# Fitting a minibinder to ribonuclease H

The binder covers a patch of a Campylobacterales ribonuclease H where two helices lie beside the edge of a β-sheet. The surface combines nonpolar side chains, several lysines and exposed backbone. A 71-residue minibinder meets it with its first helix, a loop and its third helix.

Target sequence: MKWVTLFCDGSSLGNPGDGGWCGILRYKDKEKIISGGESNATNNQMELKALINSLKALKEPCYVKVVSDSTYVLDGLSKWLPNWIKKDFKNVKNPDLWREFIEVSKPHKIEIMWVKGHSGHIENEKCDKIAKQEALKIKNARMGYGTTKEI

Starting binder: DDEMVVIQAYFYSNYQPGKDPTSDEEARKIIREVIESFDGAEELTEEEMNELIERAFPLFLEFIEERRKQQ

The predicted pose of the binder on its target:
């Protein structure tokens, strides 16, 4: 199995609001940046979508070390097990996203490494900036500011 | 299956070098402690707990072996 590092972050302008997400996949000296945005999103939805979409970009089973400054994925896992055992997603926010995360994770070995925010991890800072830029793109497109009609 | 994805992610995320089990009994105890750390684990019957432990056991052993290769 290849060892891949995934740096990811999500952001929203409001909770919910215009959202953006970013993942940076690194294997040896190679790097792939993946990002996107959507409206009516929460921060937690964007963090989970960063994970989901980045894992989907892997073309084969990998050992994946996820580096994040959010405990949301770990907290979601601890709250999910009772509902999963009962075969019921009651009281779990974002159940469809969590189902999708589980499905895309199955071929891989996932380690989630929490890092303290502002700890000097350049890649997490890059993800944060890109996620915020994606959210602003969604806001500008929704409000019509991002269209350049003249000139 | 889906429960095992969650439990495995927890193994990988909380691994502590030098605390590998020395017996099958110790391995099962570690797995039980992991399951008990989840919110709502107190609602599990002993039968449900034992089923989860036995399903997780071969995956836990695989995890330990993989981490040793990566050290």
């Amino acid at each position: 199995m290849k060892w891949v590092t995934l740096f990811c972050d999500g952001s929203s302008l409001g909770n919910p609001g215009d959202g953006g997400w970013c993942g940076i996949l690194r294997y040896k000296d190679k790097e792939k940046i993946i990002s996107g945005g959507e409206s009516n999103a929460t921060n937690n939805q964007m963090e989970l979508k960063a994970l989901i979409n980045s894992l989907k970009a892997l073309k084969e089973p990998c050992y994946v070390k996820v580096v994040s400054d959010s405990t949301y994925v770990l907290d979601g896992l601890s709250k999910w097990l009772p509902n999963w055992i009962k075969k019921d997603f009651k009281n779990v926010k974002n159940p469809d996203l969590w189902r999708e995360f589980i499905e895309v994770s199955k071929p891989h070995k996932i380690e989630i490494m929490w890092v303290k925010g502002h700890s000097g991890h350049i890649e997490n800072e890059k993800c944060d900036k890109i996620a915020k830029q994606e959210a602003l793109k969604i806001k500008n497109a929704r409000m019509g500011y991002g269209t350049t009609k003249e000139i | 299956d889906d429960e095992m994805v969650v439990i495995q992610a927890y193994f990988y995320s909380n691994y502590q070098p030098g605390k590998d089990p020395t017996s099958d009994e110790e391995a099962r105890k570690i797995i039980r402690e992991v399951i008990e750390s989840f919110d709502g684990a107190e609602e599990l019957t002993e039968e449900e707990m034992n089923e989860l432990i036995e399903r997780a056991f071969p995956l836990f052993l695989e995890f330990i072996e993989e981490r040793r290769k990566q050290q």

Every structure and every change in binding described here is computed by a model, and none is measured. All substitutions are in the binder. Each variant is compared with the baseline, the best design up to that point, which stays in place unless a variant improves on it.

1. What happens with V to A at position 6 and S to N at position 13? In the first helix, V6 rests against the target's L77, while S13 touches the target's I112 and hydrogen-bonds to its backbone. Predicted binding is weaker, and the model cannot place the binder reliably. Lost nonpolar bulk or a disturbed hydrogen bond could each be responsible.

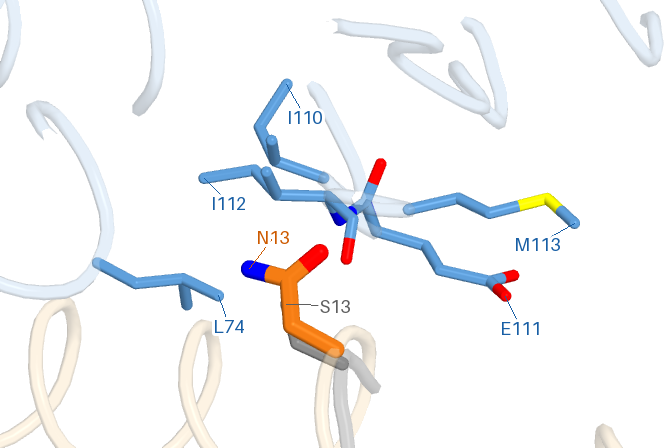
S to N at position 13, overlaid on the earlier pose near target I110, E111 and I112, with the old side chain gray, the new one orange and the target's residues blue. Each close-up shows one of several predicted models, with close polar atoms joined by dashes; only those that persist from model to model count as bonds in the text.

2. What does Y to M at position 10 do? Y10, also in the first helix, has no lasting contact with the target. Predicted binding is about the same, so Y10 stays. The methionine only grazes the target's L77, apparently too lightly to matter, and the binder's L52 loses contact with the target's I85.

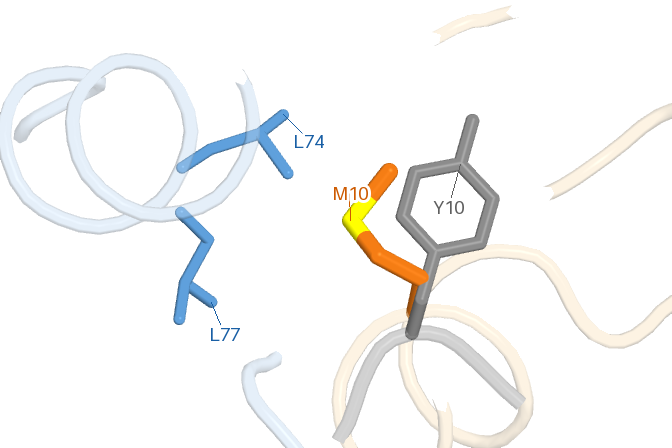
Y to M at position 10, with target L74 and L77.

3. How about R to Y at position 67? This third-helix arginine just brushes the target's E111. The predicted effect is neutral, and R67 stays. The new ring lies against the target's W3, but gains and losses elsewhere may cancel: the binder's F63 reaches the target's Y63, for example, while the binder's Y12 leaves it.

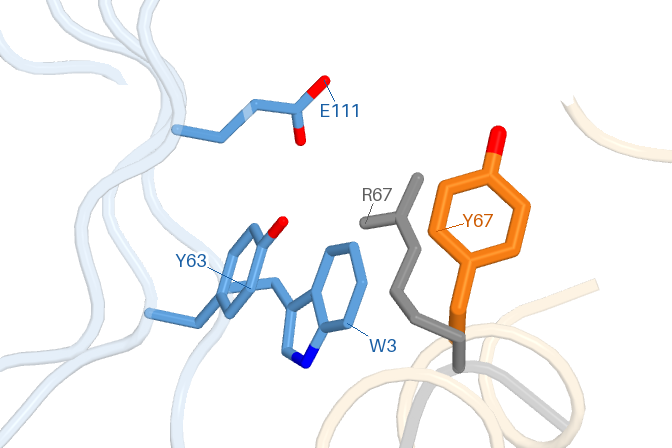
R to Y at position 67, with target W3, Y63 and E111.

4. What comes of E to L at position 3 with E to D at position 66? E3 lies against the target's L81, W84 and I85, while E66, in the third helix, has no stable partner. The variant is predicted to bind far more tightly, and both substitutions enter the baseline. The pose shifts, bringing L3 onto the target's P82 and V6 from the target's L77 to L81 and P82. D66 touches and hydrogen-bonds to the target's Y63 and forms a salt bridge with K109. Removing a charge from a nonpolar patch and adding a polar anchor could both help, though this variant cannot separate them.

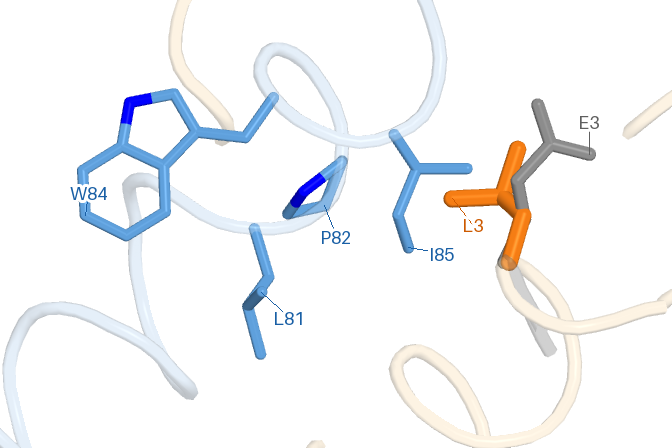
E to L at position 3, with target L81, P82, W84 and I85.

5. What follows from N to D at position 14 and E to D at position 43? N14 makes no consistent contact, and E43, in the loop, now only skims the target's K86. Predicted binding is much weaker, with no dependable pose. Such sparse contacts do not explain the loss.

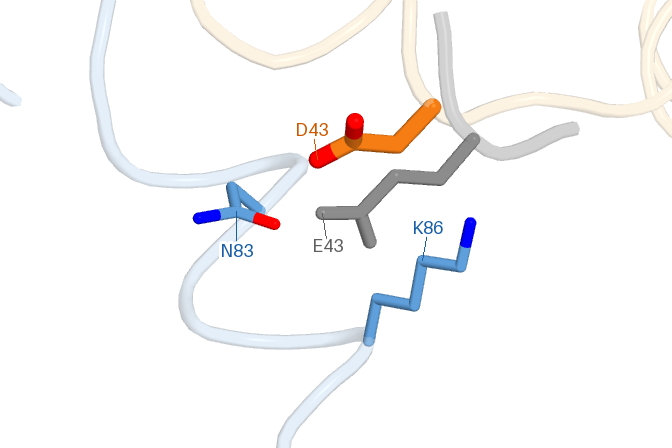
E to D at position 43, with target N83 and K86.

6. What about L to A at position 3 and E to S at position 62? L3 sits on the target's P82, and E62, in the third helix, forms a salt bridge with the target's K109. The pair is expected to reduce affinity sharply, and the binder's placement becomes uncertain. Alanine offers less nonpolar surface and serine has no charge, so either may be the cause.

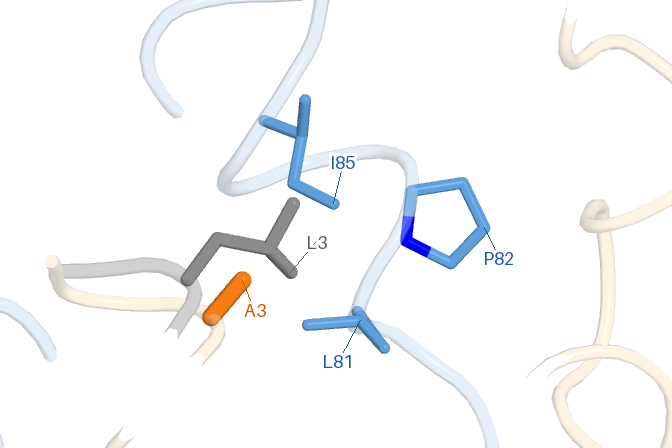
L to A at position 3, with target L81, P82 and I85.

7. What does E to K at position 62 do alone? The glutamate is a salt-bridge partner of the target's K109. The predicted effect is strongly negative, and no convincing complex emerges. Swapping attraction for repulsion is the likely reason, which suggests that an acid matters here.

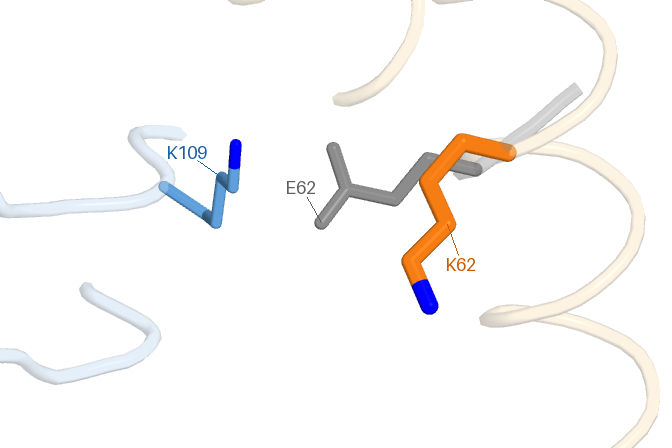
E to K at position 62, with target K109.

8. How does the design respond to D to N at position 39 and D to E at position 66? In the loop, D39 touches the target's K79, and their backbones share a hydrogen bond. D66 engages the target's Y63 and K109. By the model, this variant is much less likely to bind. N39 keeps its contacts and E66 still holds Y63, but the bridge from position 66 to K109 disappears. That loss, perhaps with the missing charge beside K79, seems to outweigh a new salt bridge between the binder's R67 and the target's E111.

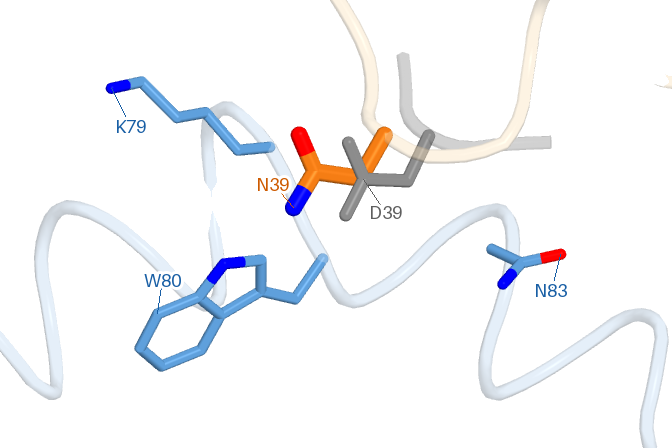
D to N at position 39, with target K79, W80 and N83.

9. What is the effect of S to A at position 13? The serine hydrogen-bonds to the backbone of the target's I112. Predicted binding is far weaker, and the model finds no trustworthy pose. Alanine differs only in lacking the hydroxyl, so this bond to the strand is probably an important anchor.

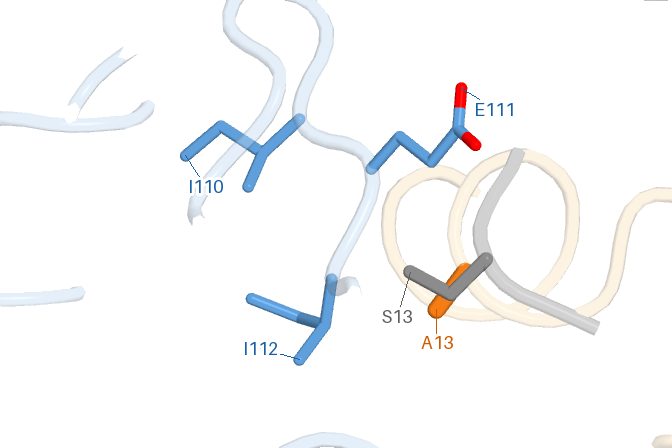
S to A at position 13, with target I110, E111 and I112.

10. And S to D at position 13? Again the starting point is serine's bond to the target's I112 backbone. This substitution is expected to reduce affinity greatly, leaving the pose unresolved. Aspartate is polar, but it is larger, charged and normally unable to donate a hydrogen bond. With alanine and the asparagine-containing variant also losing ground, the site appears to want a small hydroxyl group.

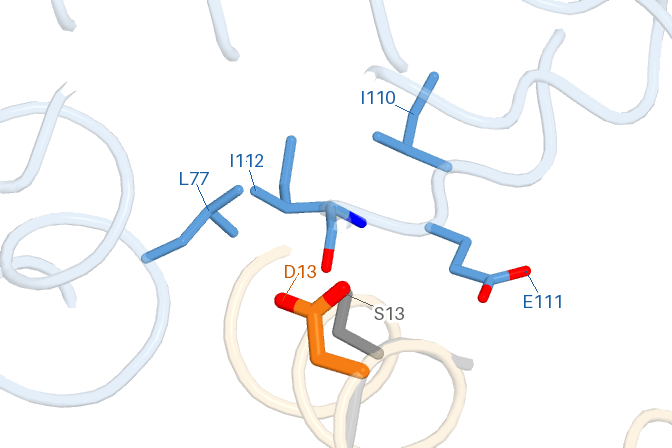
S to D at position 13, overlaid on the earlier pose with target L77, I110, E111 and I112.

11. What results from Y to E at position 12 with E to A at position 43? Y12 spreads across the target's Y63, K109 and E111, whereas E43 hardly reaches the target's K86. The variant is predicted to bind much more weakly and has no well-defined placement. Replacing a broad ring with an acid beside the target's E111 is a plausible cause, although position 43 may contribute.

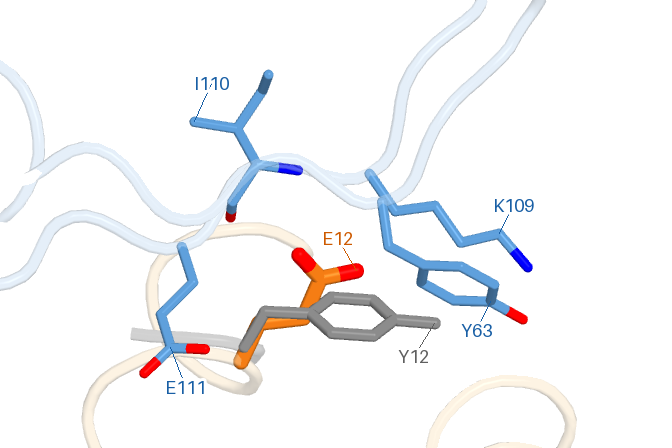
Y to E at position 12, overlaid on the earlier pose with target Y63, K109, I110 and E111.

12. Does V to I at position 5 make a difference? V5 nestles against I102 and K106 on a target helix. The predicted effect is large and negative. I5 keeps the contact with K106 but loses I102, suggesting that even one extra carbon fits this spot poorly.

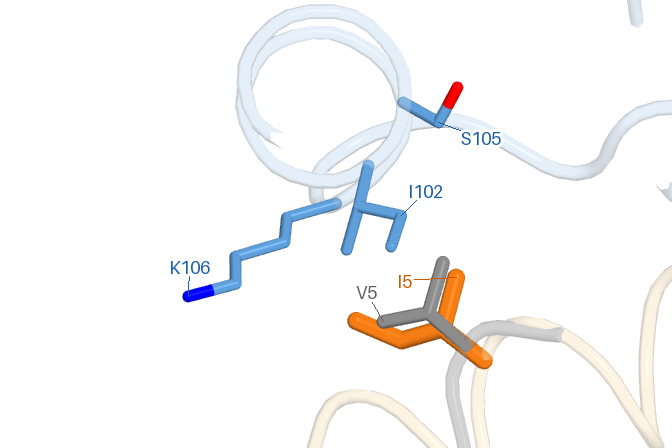
V to I at position 5, with target I102, S105 and K106.

13. What happens with D to Y at position 2? Near the start of the first helix, D2 touches the target's I85 and I102 and forms a salt bridge with K106. The model rates binding as far less likely and cannot settle on a pose. Tyrosine gives up the charge pairing, and its ring may also crowd the site.

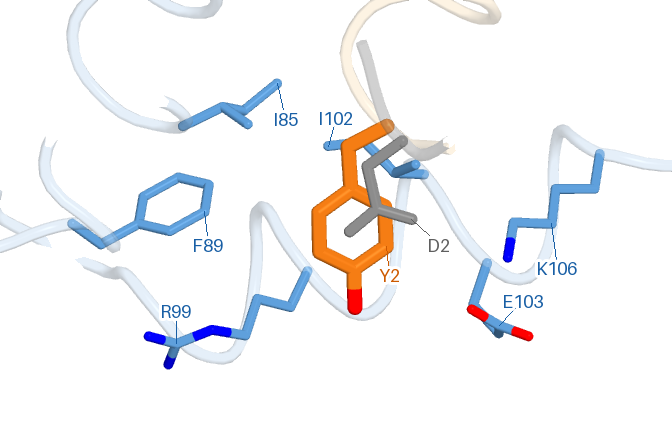
D to Y at position 2, with target residues including I85, I102, E103 and K106.

14. What does D to E at position 66 do by itself? D66 hydrogen-bonds to the target's Y63 and pairs with K109. Predicted binding is weaker. E66 keeps Y63 but again loses the salt bridge, while the binder's V5 slips off the target's I102. The shorter acid seems better placed to serve both partners. The drop is smaller than in variant 8, hinting that N39 added a cost there.

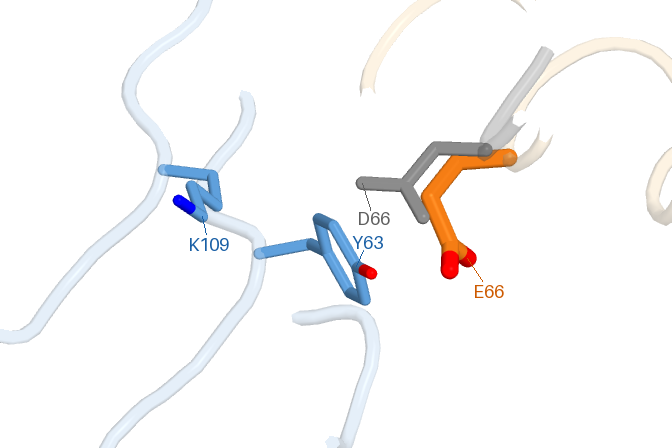
D to E at position 66, with target Y63 and K109.

15. How about A to G at position 9 and G to M at position 40? A9 lightly touches the target's L77 and I110, and G40, in the loop, is at the fringe of the target's N83 and K86. Together they are expected to reduce affinity severely, with no reliable binding mode. Glycine may loosen the helix, or methionine may strain a loop shaped around glycine.

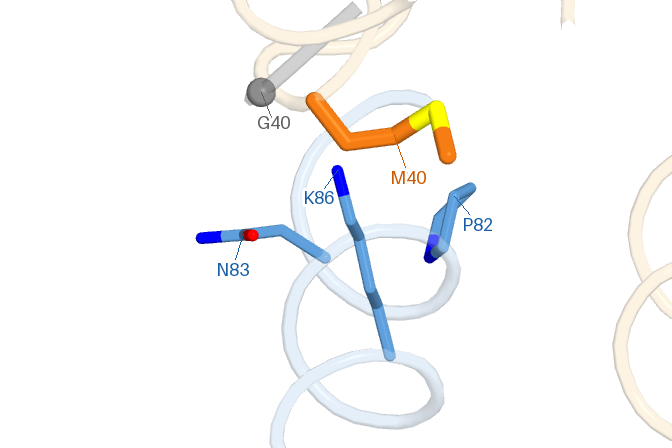
G to M at position 40, with target P82, N83 and K86.

16. What comes of Y to I at position 12 and E to F at position 62? Y12 covers the target's Y63, K109 and E111, and E62 pairs with that same lysine. Predicted binding is much weaker, and the pose is in doubt. The target's K109 loses both an aromatic neighbor and a countercharge, and either loss could matter.

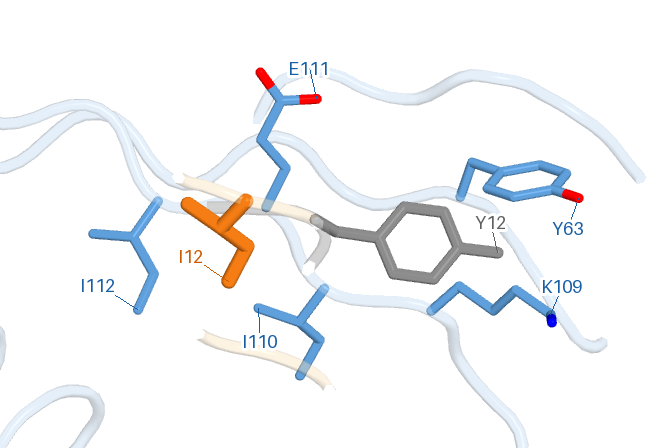
Y to I at position 12, with target Y63 and K109 through I112.

17. What about L to M at position 3 with E to V at position 43? L3 leans on the target's P82, while E43 makes only glancing contact with the target's K86. This variant is predicted to bind more weakly. M3 reaches both P82 and I85, and V43 still skims K86, but the binder's F38 loses the target's K79. The loop may sit less well, though neither substitution can be singled out.

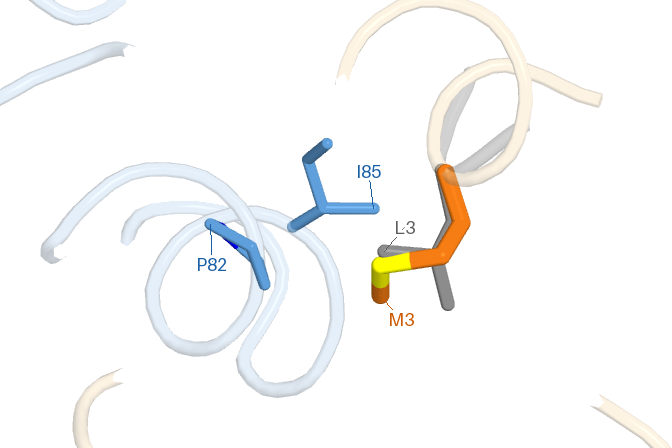
L to M at position 3, with target P82 and I85.

18. What does A to I at position 9 do? The small alanine only brushes the target's L77 and I110. The substitution is expected to enhance affinity, and it joins the baseline. I9 presses against the target's F101 and I110, probably filling nonpolar space that alanine left open. The binder's V6 and Q8 also gain the target's I102 and K109, respectively, although Y12 lets go of the target's Y63.

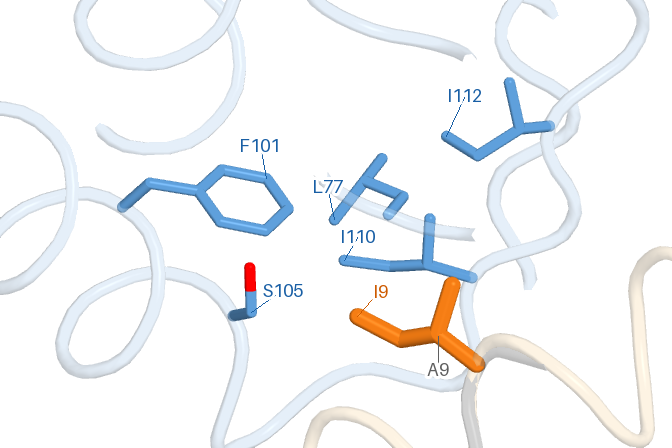
A to I at position 9, with target residues including L77, F101 and I110.

19. How does Y to M at position 10 fare in this baseline? Y10 now lies against the target's S78. Predicted binding is stronger, so M10 is carried forward. It keeps S78 and adds firm contact with the target's L77, while the binder's V6 releases the target's I102. The same substitution was neutral in variant 2, so the intervening changes have probably brought this flexible, nonpolar side chain within better reach of L77.

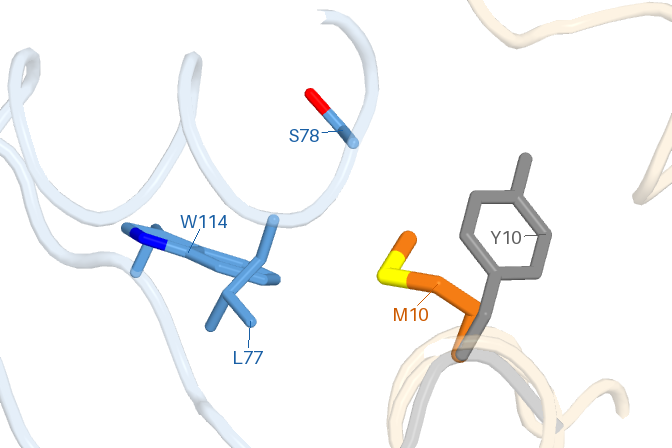
Y to M at position 10, with target L77, S78 and W114.

Variant 19 is the best design overall, carrying L3, I9, M10 and D66. It is predicted to bind far more tightly than the starting binder, and the model is confident about its interface.

Final binder: DDLMVVIQIMFYSNYQPGKDPTSDEEARKIIREVIESFDGAEELTEEEMNELIERAFPLFLEFIEDRRKQQ

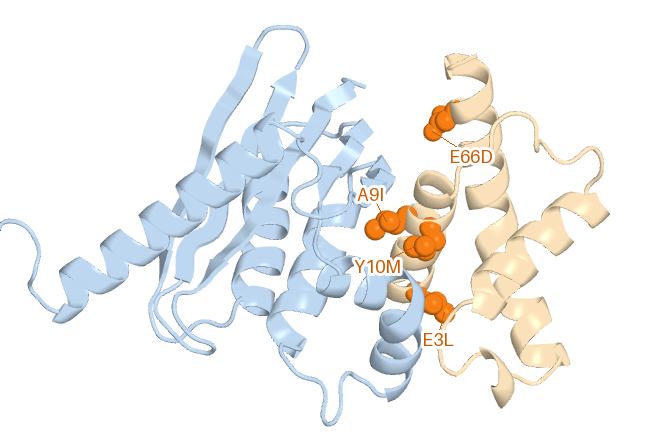
The final complex, with the target pale blue, the binder pale orange and the side chains that differ from the start shown as orange spheres.

## What this target wants

The predictions favor a nonpolar face on the binder's first helix, matched closely in size to the target. Isoleucine at position 9 meets the target's L77, F101 and I110, and methionine at position 10 meets L77 and S78. Valine at position 5 fits against the target's I102 and K106. L3 and V6 cover the area around the target's P82, though neither was tested alone.

Around that face, the predictions favor specific polar partners: serine at position 13 for the target's I112 backbone, aspartate at position 2 for K106, glutamate at position 62 for K109, and aspartate at position 66 for both Y63 and K109. The binder's Y12 and the loop residues F38 and D39 complete the main contacts, with less direct evidence for each.

The model argues against removing the hydroxyl at position 13, placing a ring at position 2, reversing the charge at position 62, or enlarging the side chain at position 5 or 66 by even one carbon. Added nonpolar bulk is favored where a small side chain leaves room, as at position 9.